The target is a baseplate assembly protein from Pseudomonadota: MTGLNPDTGRAIDPRSDEYVILSATDVLTTPIGSRVMLRAYGSHLSDLVDQPNTPITRQRLYGATALALLLWHRASRLKSVRLVGEGSSAELQLDLVRTDLPRPRALSMSLPLRAVATRH

The starting binder is a nanobody, numbered sequentially along its chain: QVQLVESGGGLVQPGGSLRLSCAASGFTLSIIIFAWFRQAPGKEREGVSWLSTSDGSTTYVDSVKDRFTISRHNANNTVYLQMNMLKPEDTAIYYCAAAQITRRGGTIYVNDYWGQGTQVTVSS

This is the structural model for those sequences.
């Protein structure tokens, strides 16, 4: 048991789905350059969420999500991503496969785009 | 059958240079990202440099910035990593990786592919 849930302060099992979701969220919501000792860590999502919702911007969101998880989230692989909702309710829906287990296991999560903007 | 094949590794003295190549074959759909990773003995694999194919942008981790250059030959899906001013700390197995997308309805599916790696050793 090595991590704490930032909302509750409770210890989180590092093998749990909750831990994997929290670590993936941290990768995606951390702006690149914001970590003093690891400036390449994070994603470009914060730069993209203020832009108009166009096919080009959506493609960039998907690419930025795939890149950040490929680089920094070793516990999973991204299988699919889709943007759902509009305006303040927009969110990325992600299907992951956990690769840190003896058998690969599916795991779904959602990331509201407003959560990326507030970490800006 | 998607394959990534790395080449160009070897033994080199500190301060020397190597050029790694990654030949990508068997792709029928667009690759969106090429990346180089490395894994030193006893350490976790880490990203080194990556290239977005949508706009050609390149990124480097701080430890290799200004020494390494990623580039792509557009005609044949070959990606290069030019490594200059090599240090003993750069000793590792270097892996090429690529992410490919497919669109099915409104959902984007992502597949990642990895090469088997090429050894780079920097020692005097």
């Amino acid at each position: 048991m090595t991590g704490l849930n930032p909302d509750t302060g409770r210890a989180i099992d590092p093998r749990s789905d909750e831990y994997v979701i929290l670590s993936a969220t941290d990768v995606l919501t951390t702006p690149i350059g914001s970590r003093v000792m690891l400036r390449a860590y994070g994603s470009h999502l914060s730069d993209l969420v203020d832009q108009p919702n166009t096919p080009i911007t959506r493609q960039r969101l998907y690419g930025a999500t795939a890149l950040a998880l490929l680089l920094w989230h070793r516990a999973s692989r991204l299988k699919s991503v889709r943007l759902v909702g509009e305006g303040s309710s927009a969110e990325l829906q992600l299907d992951l496969v956990r690769t840190d287990l003896p058998r690969p296991r599916a795991l779904s999560m959602s990331l509201p785009l407003r959560a990326v903007a507030t970490r800006h | 059958q998607v394959q990534l094949v790395e080449s160009g590794g070897g033994l080199v003295q500190p301060g020397g240079s190597l050029r790694l190549s990654c030949a990508a074959s068997g792709f029928t759909l667009s690759i969106i990202i090429f990346a180089w990773f490395r894994q030193a003995p006893g350490k976790e694999r880490e990203g080194v440099s990556w290239l977005s194919t949508s706009d050609g942008s390149t990124t480097y981790v701080d430890s290799v910035k200004d020494r390494f250059t990623i580039s792509r030959h557009n005609a044949n899906n070959t990606v290069y990593l030019q490594m200059n001013m090599l240090k003993p700390e750069d000793t590792a197995i270097y892996y090429c990786a690529a992410a490919q997308i497919t669109r099915r309805g409104g959902t984007i599916y992502v597949n990642d592919y990895w090469g088997q790696g090429t050894q780079v050793t920097v020692s005097s």

Every structure and outcome here comes from computational prediction, and nothing has been measured in a lab.

Does the binder mutation Ile108→Lys improve predicted binding? In CDR3, Ile108 rests against target Tyr62 and Val81, and its backbone hydrogen-bonds to that of Val81. The answer is no, a large regression. The mutant cannot be placed on the target with confidence, plausibly because a charged side chain suits this hydrophobic spot poorly.

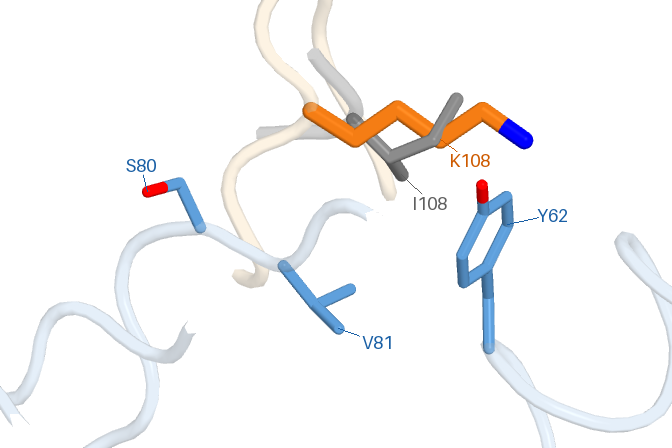
Ile108→Lys is laid onto the earlier pose near target Tyr62, Ser80 and Val81, with the old side chain gray, the new one orange and target residues blue. Each close-up shows one of several predicted models, with close polar atoms joined by dashes; the text goes by what most predictions agree on, which may be fewer bonds.

Is the pair Ile108→Leu and Val110→Phe expected to enhance or reduce affinity? Alongside Ile108, binder Val110 touches target Ala66 and Leu78 and pairs its backbone with target Lys79. The pair is expected to reduce it, and no reliable pose emerges. Both mutations remove beta-branched residues, which favor strand pairing, and phenylalanine adds bulk, so either could be responsible.

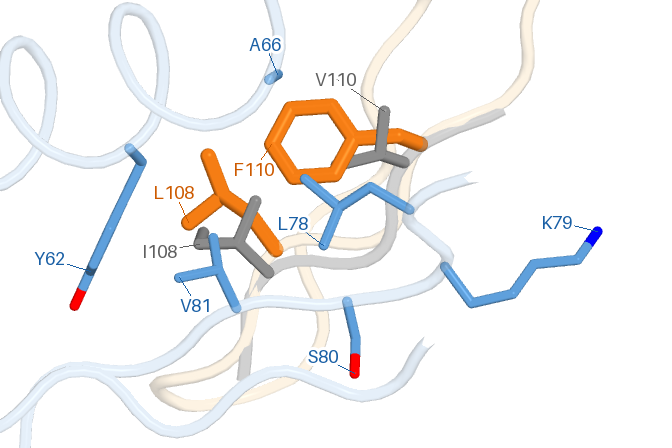
Ile108→Leu and Val110→Phe are shown with target Tyr62, Ala66 and Leu78 through Val81.

Does the modelled binder bind better with Ala35→Val, at a CDR1 position that has no lasting contact with the target? Yes, better, and this mutant becomes the running best. Val35 just reaches Leu67, Leu70 and Leu71 on a target helix. Its two extra methyl groups probably fill a little empty space against these leucines.

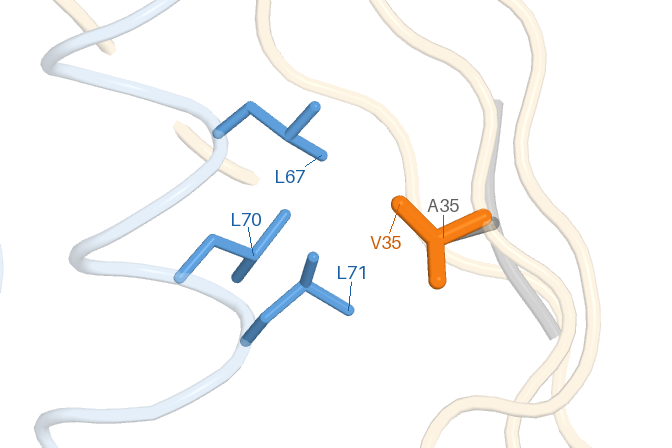
Ala35→Val is shown with target Leu67, Leu70 and Leu71.

Do Gly105→Ser and Asp112→Gly together improve predicted binding? Both lie in CDR3, where Gly105 has no steady partner and Asp112 lies against target Arg77 in a salt bridge. No, this is a large regression. Neither new residue holds a contact. Losing the salt bridge with nothing in its place is a likely cause, though the serine may also disturb the loop.

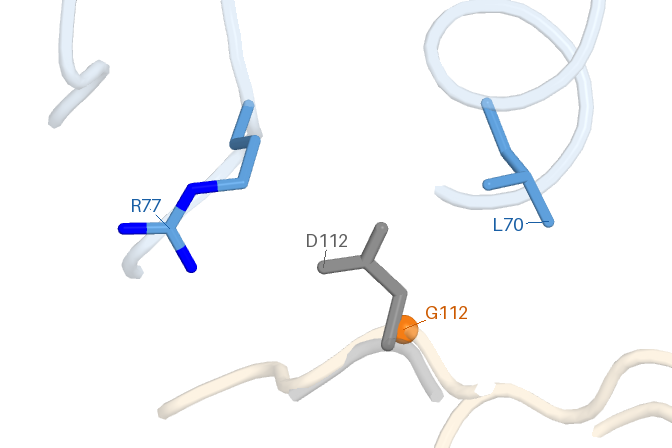
Asp112→Gly is shown with target Leu70 and Arg77.

Should Asp112→Lys alone, replacing that same partner of target Arg77, raise or lower affinity? It is expected to lower it sharply, and the binder has no dependable placement. Lysine would bring a positive charge beside the arginine, presumably turning attraction into repulsion.

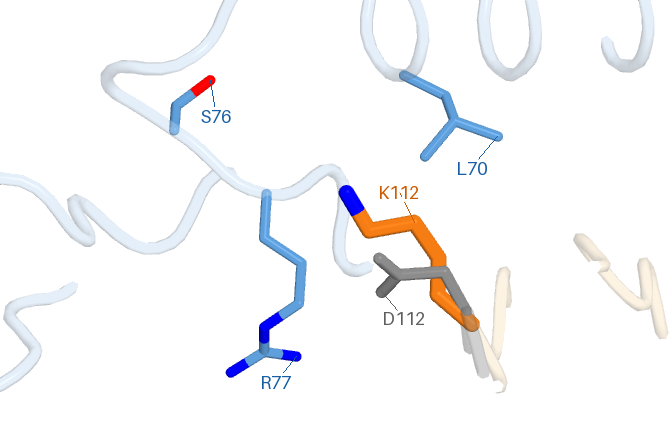
Asp112→Lys is shown with target Leu70, Ser76 and Arg77.

Is binding predicted to be better with Gln100→Leu, where the CDR3 glutamine makes no regular contact with the target? No, about the same, so the glutamine stays. Leucine finds no partner either, and added hydrophobicity probably offers little without a surface to cover.

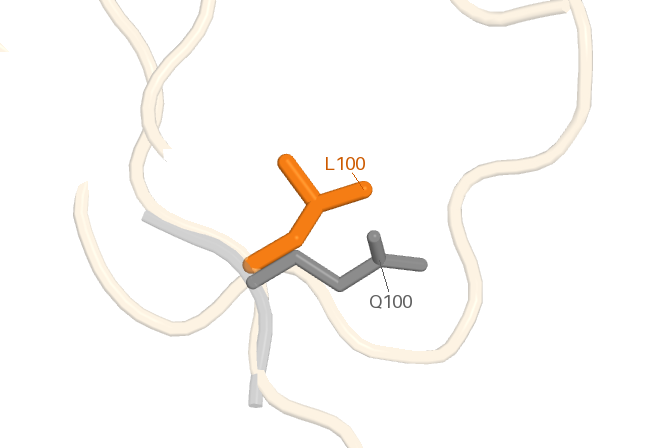
Gln100→Leu is shown with no target residue near enough to draw.

Does Val110→Ile, enlarging the side chain that meets target Ala66 and Leu78, improve computed binding? No, it is neither better nor worse, and the running best keeps valine. Ile110 lies along target Leu78, Lys79 and Ser80 and retains the backbone bond to Lys79. One beta-branched hydrophobic residue seems able to stand in for the other.

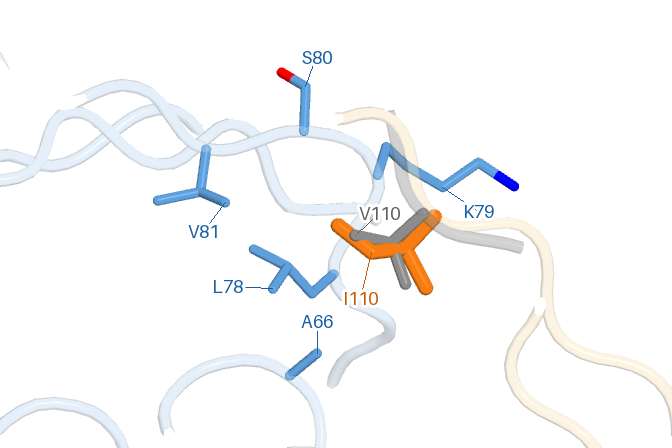
Val110→Ile is shown with target Ala66 and Leu78 through Val81.

Are Ile33→Leu and Ser54→Arg expected to enhance or reduce affinity? Ile33 in CDR1 sits against target Leu67, while Ser54 in CDR2 has no stable contact. They are expected to do neither, and are not kept. Leu33 still meets Leu67, Arg54 only grazes target Gln59 and Arg60, and binder Glu44 now leans on target Arg74. Apparently these changes amount to little.

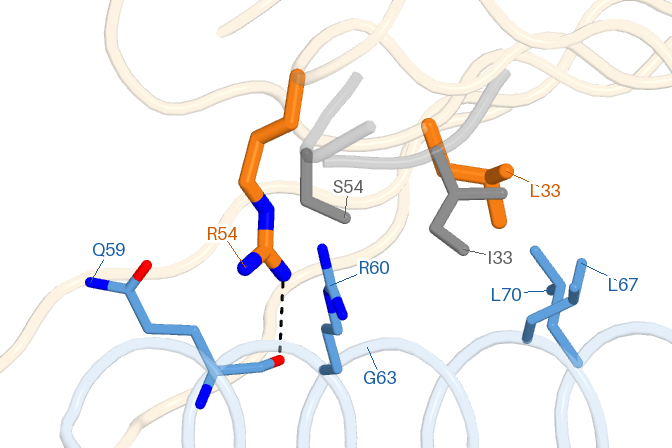
Ile33→Leu and Ser54→Arg are shown with target Gln59, Arg60, Gly63, Leu67 and Leu70.

Does the modelled binder hold on better with Thr107→Ser and Val110→Ser? Thr107 in CDR3 brushes target Ser80, Val81 and Arg82, and Val110 spans target Ala66 and Leu78. No, worse. Ser107 still skims Val81 and Arg82, while Ser110 keeps Leu78 and the backbone bond but loses Ala66. The salt bridge from binder Asp112 to target Arg77 also goes. A small polar residue may underfill the site at 110, although the two mutations cannot be separated.

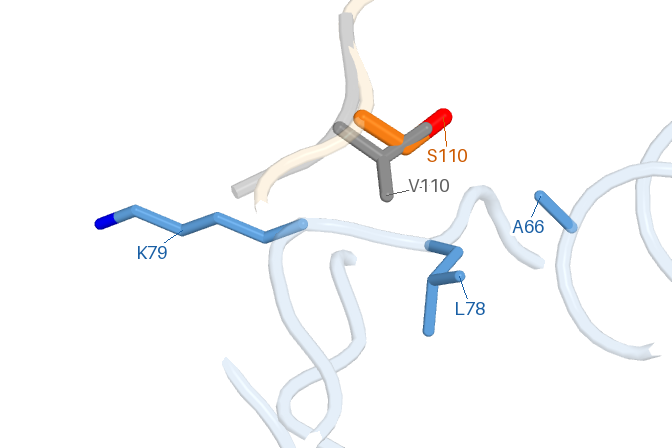
Val110→Ser is shown with target Ala66, Leu78 and Lys79.

Is Ile31→Asn with Val35→Ala an improvement in predicted binding? In CDR1, Ile31 has no consistent contact, and Val35 lightly touches the three target leucines. No, it is a regression. Asn31 just reaches target Gln59, and Ala35 falls short of the leucines. Since valine helped on its own earlier, its removal is the likelier cause.

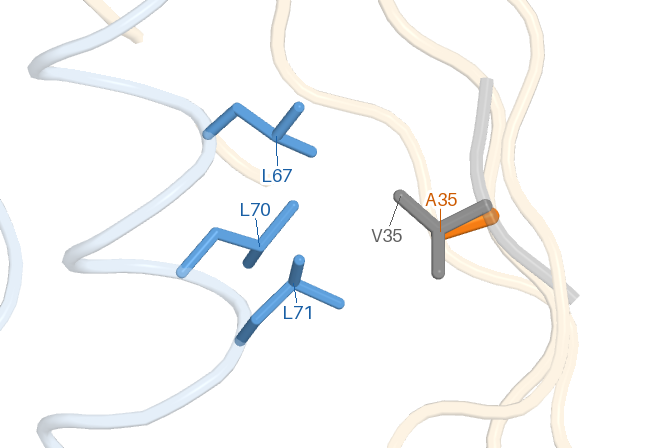
Val35→Ala is shown with target Leu67, Leu70 and Leu71.

Would Ser54→Gly, removing a CDR2 side chain with no steady partner, strengthen or weaken binding? The prediction is neither, so serine remains. Glycine makes no contact of its own, and although binder Ile31 now settles against target Gln59, that brings no evident gain.

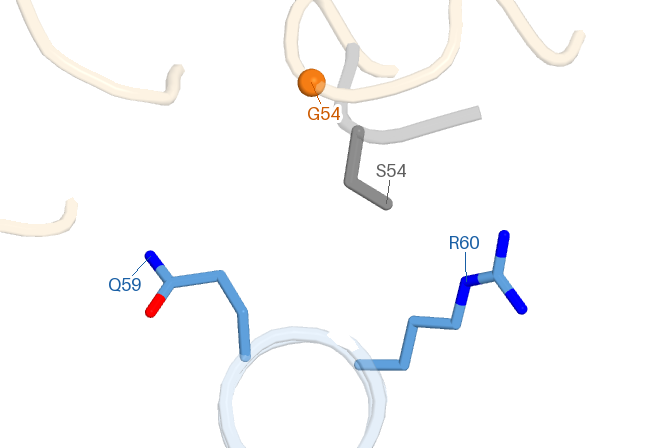
Ser54→Gly is shown with target Gln59 and Arg60.

Is the binder predicted to bind better with Gly106→Gln and Val110→Ile? Gly106 in CDR3 grazes target Arg82, and Val110 contacts target Ala66 and Leu78. Yes, better, and both mutations join Val35 in the running best. Gln106 lightly touches target Tyr62, Val81 and Arg82, while Ile110 keeps the valine's contacts and backbone bond. Binder Glu44 and Trp50 gain packing against target Arg74 and Ala40, respectively. Isoleucine alone made no difference, which suggests that glutamine matters, by itself or in combination, though its faint contacts hardly explain why.

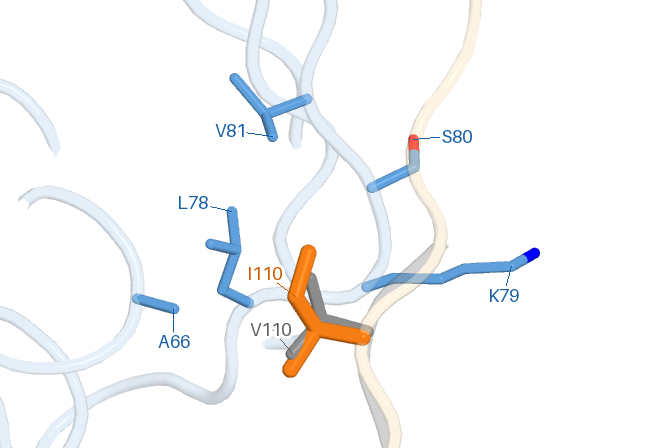
Val110→Ile is shown with target Ala66 and Leu78 through Val81.

Do Thr107→Val and Tyr109→Met improve modelled binding? Thr107 skims the target strand from Ser80 to Arg82, and Tyr109 rests on target Ser80. No, this is a large regression. The binder shifts, with Val107 now against target Tyr62 and Val81, and Met109 against target Ala66 and Leu70. Binder Ile33 gains target Gly63, but binder Val35 loses target Leu71, and binder Ile108 loses both Tyr62 and its backbone bond to Val81. The new hydrophobic side chains may draw CDR3 out of register with the target strand.

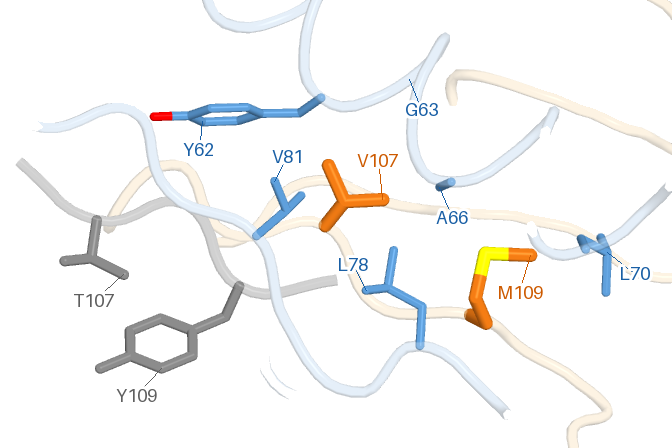
Thr107→Val and Tyr109→Met are shown near target Tyr62, Ala66, Leu70 and Val81, with the old binder laid onto the new pose.

Are Ile33→Leu and Thr107→Asp expected to enhance or reduce affinity, given that Ile33 meets target Leu67 and Thr107 only brushes the target strand? They are expected to reduce it. Leu33 keeps Leu67 and Asp107 forms a salt bridge with target Arg82, while binder Trp50 loses target Ala40. Leu33 was tolerated in an earlier pair, so suspicion falls tentatively on aspartate, whose poor fit to strand geometry might outweigh the new salt bridge.

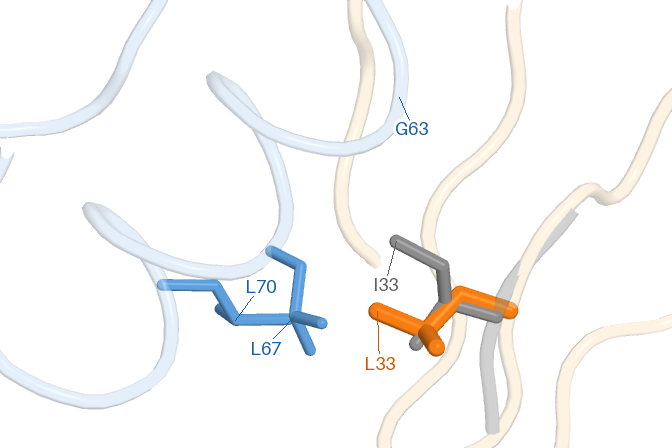
Ile33→Leu is shown with target Gly63, Leu67 and Leu70.

Is computed binding better with Ile101→Phe and Asp112→Ile? Ile101 in CDR3 has no lasting contact, while Asp112 makes the salt bridge to target Arg77. Yes, better, and the running best takes both. Phe101 lies across target Tyr62, Gly63 and Ala66, and Ile112 exchanges the salt bridge for contact with target Leu70. Binder Ile33 adds target Gly63 and Ala66, and binder Asp62 gains a salt bridge to target Arg39, although binder Val35 loses target Leu71.

The small glycine and alanine on the target helix probably leave room for an aromatic ring. At binder position 112, isoleucine may supply hydrophobic packing that glycine and lysine could not. The Arg77 salt bridge is dispensable in this combination, but neither mutation can be credited alone.

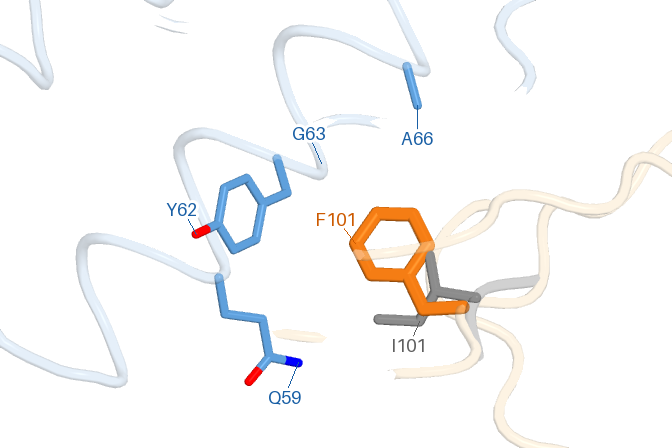
Ile101→Phe is shown with target Gln59, Tyr62, Gly63 and Ala66.

Does Ser54→Met with Phe101→Val improve predicted binding? Ser54 now just reaches target Arg60, and Phe101 covers target Tyr62, Gly63 and Ala66. No, it is a regression. Met54 settles on target Gln59, but Val101 holds no contact, binder Ile33 loses target Ala66, and binder Ile110 loses target Ser80. Valine, like the original isoleucine, seems too short to reach the helix, though methionine may share the blame.

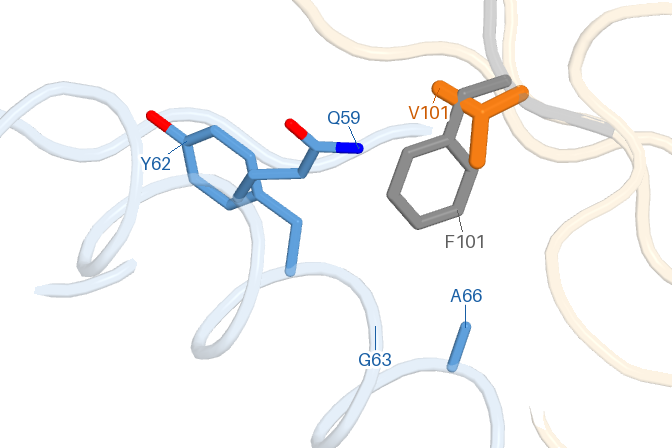
Phe101→Val is shown with target Gln59, Tyr62, Gly63 and Ala66.

Should Leu29→Ser, at a CDR1 position without a steady target partner, raise or lower affinity? It is expected to do neither, and leucine stays. Serine makes no contact either, which suggests that this position lies outside the interface.

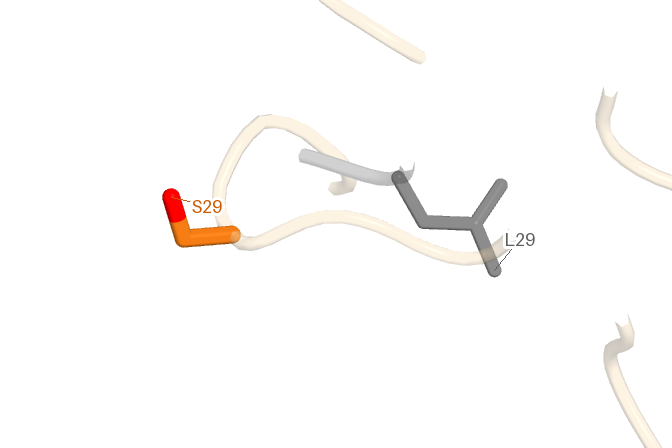
Leu29→Ser is shown with the old binder laid onto the new pose and no target residue near enough to draw.

The best design overall carries Ala35→Val, Ile101→Phe, Gly106→Gln, Val110→Ile and Asp112→Ile. It has a confidently modelled interface and is predicted to bind far better than the starting nanobody.

Its sequence is: QVQLVESGGGLVQPGGSLRLSCAASGFTLSIIIFVWFRQAPGKEREGVSWLSTSDGSTTYVDSVKDRFTISRHNANNTVYLQMNMLKPEDTAIYYCAAAQFTRRGQTIYINIYWGQGTQVTVSS

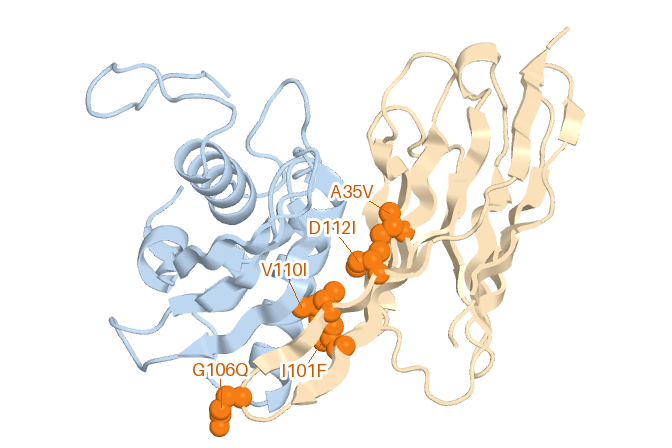
The final complex is shown with the target pale blue, the binder pale orange and the side chains that differ from the start as orange spheres.

What, then, does this target want from a binder? The predictions favor hydrophobic cover for its helix from Tyr62 to Leu71. The binder supplies an aromatic ring at 101, aliphatic side chains at 33, 35 and 112, and the framework aromatics Phe37, Trp50 and Trp114. Around them, binder Glu44 and Asp62 form salt bridges with target Arg74 and Arg39, and the backbone of binder Arg45 hydrogen-bonds to Arg74. None of these framework residues is mutated here, so their importance is inferred from contacts alone.

The predictions also favor a CDR3 whose backbone pairs with the target strand at Lys79 and Val81. That arrangement does best with isoleucine at binder position 108, valine or isoleucine at 110, and Thr107 and Tyr109 left in place, while glutamine at 106 helps alongside Ile110.

They disfavor lysine at binder positions 108 and 112, and alanine at 35. On the less certain evidence of paired mutations, they also disfavor valine at 101, aspartate at 107, serine or phenylalanine at 110, and glycine at 112. The mutations tried at 29, 54 and 100 show no benefit, and new side-chain contacts appear to be a poor trade when they cost the backbone pairing.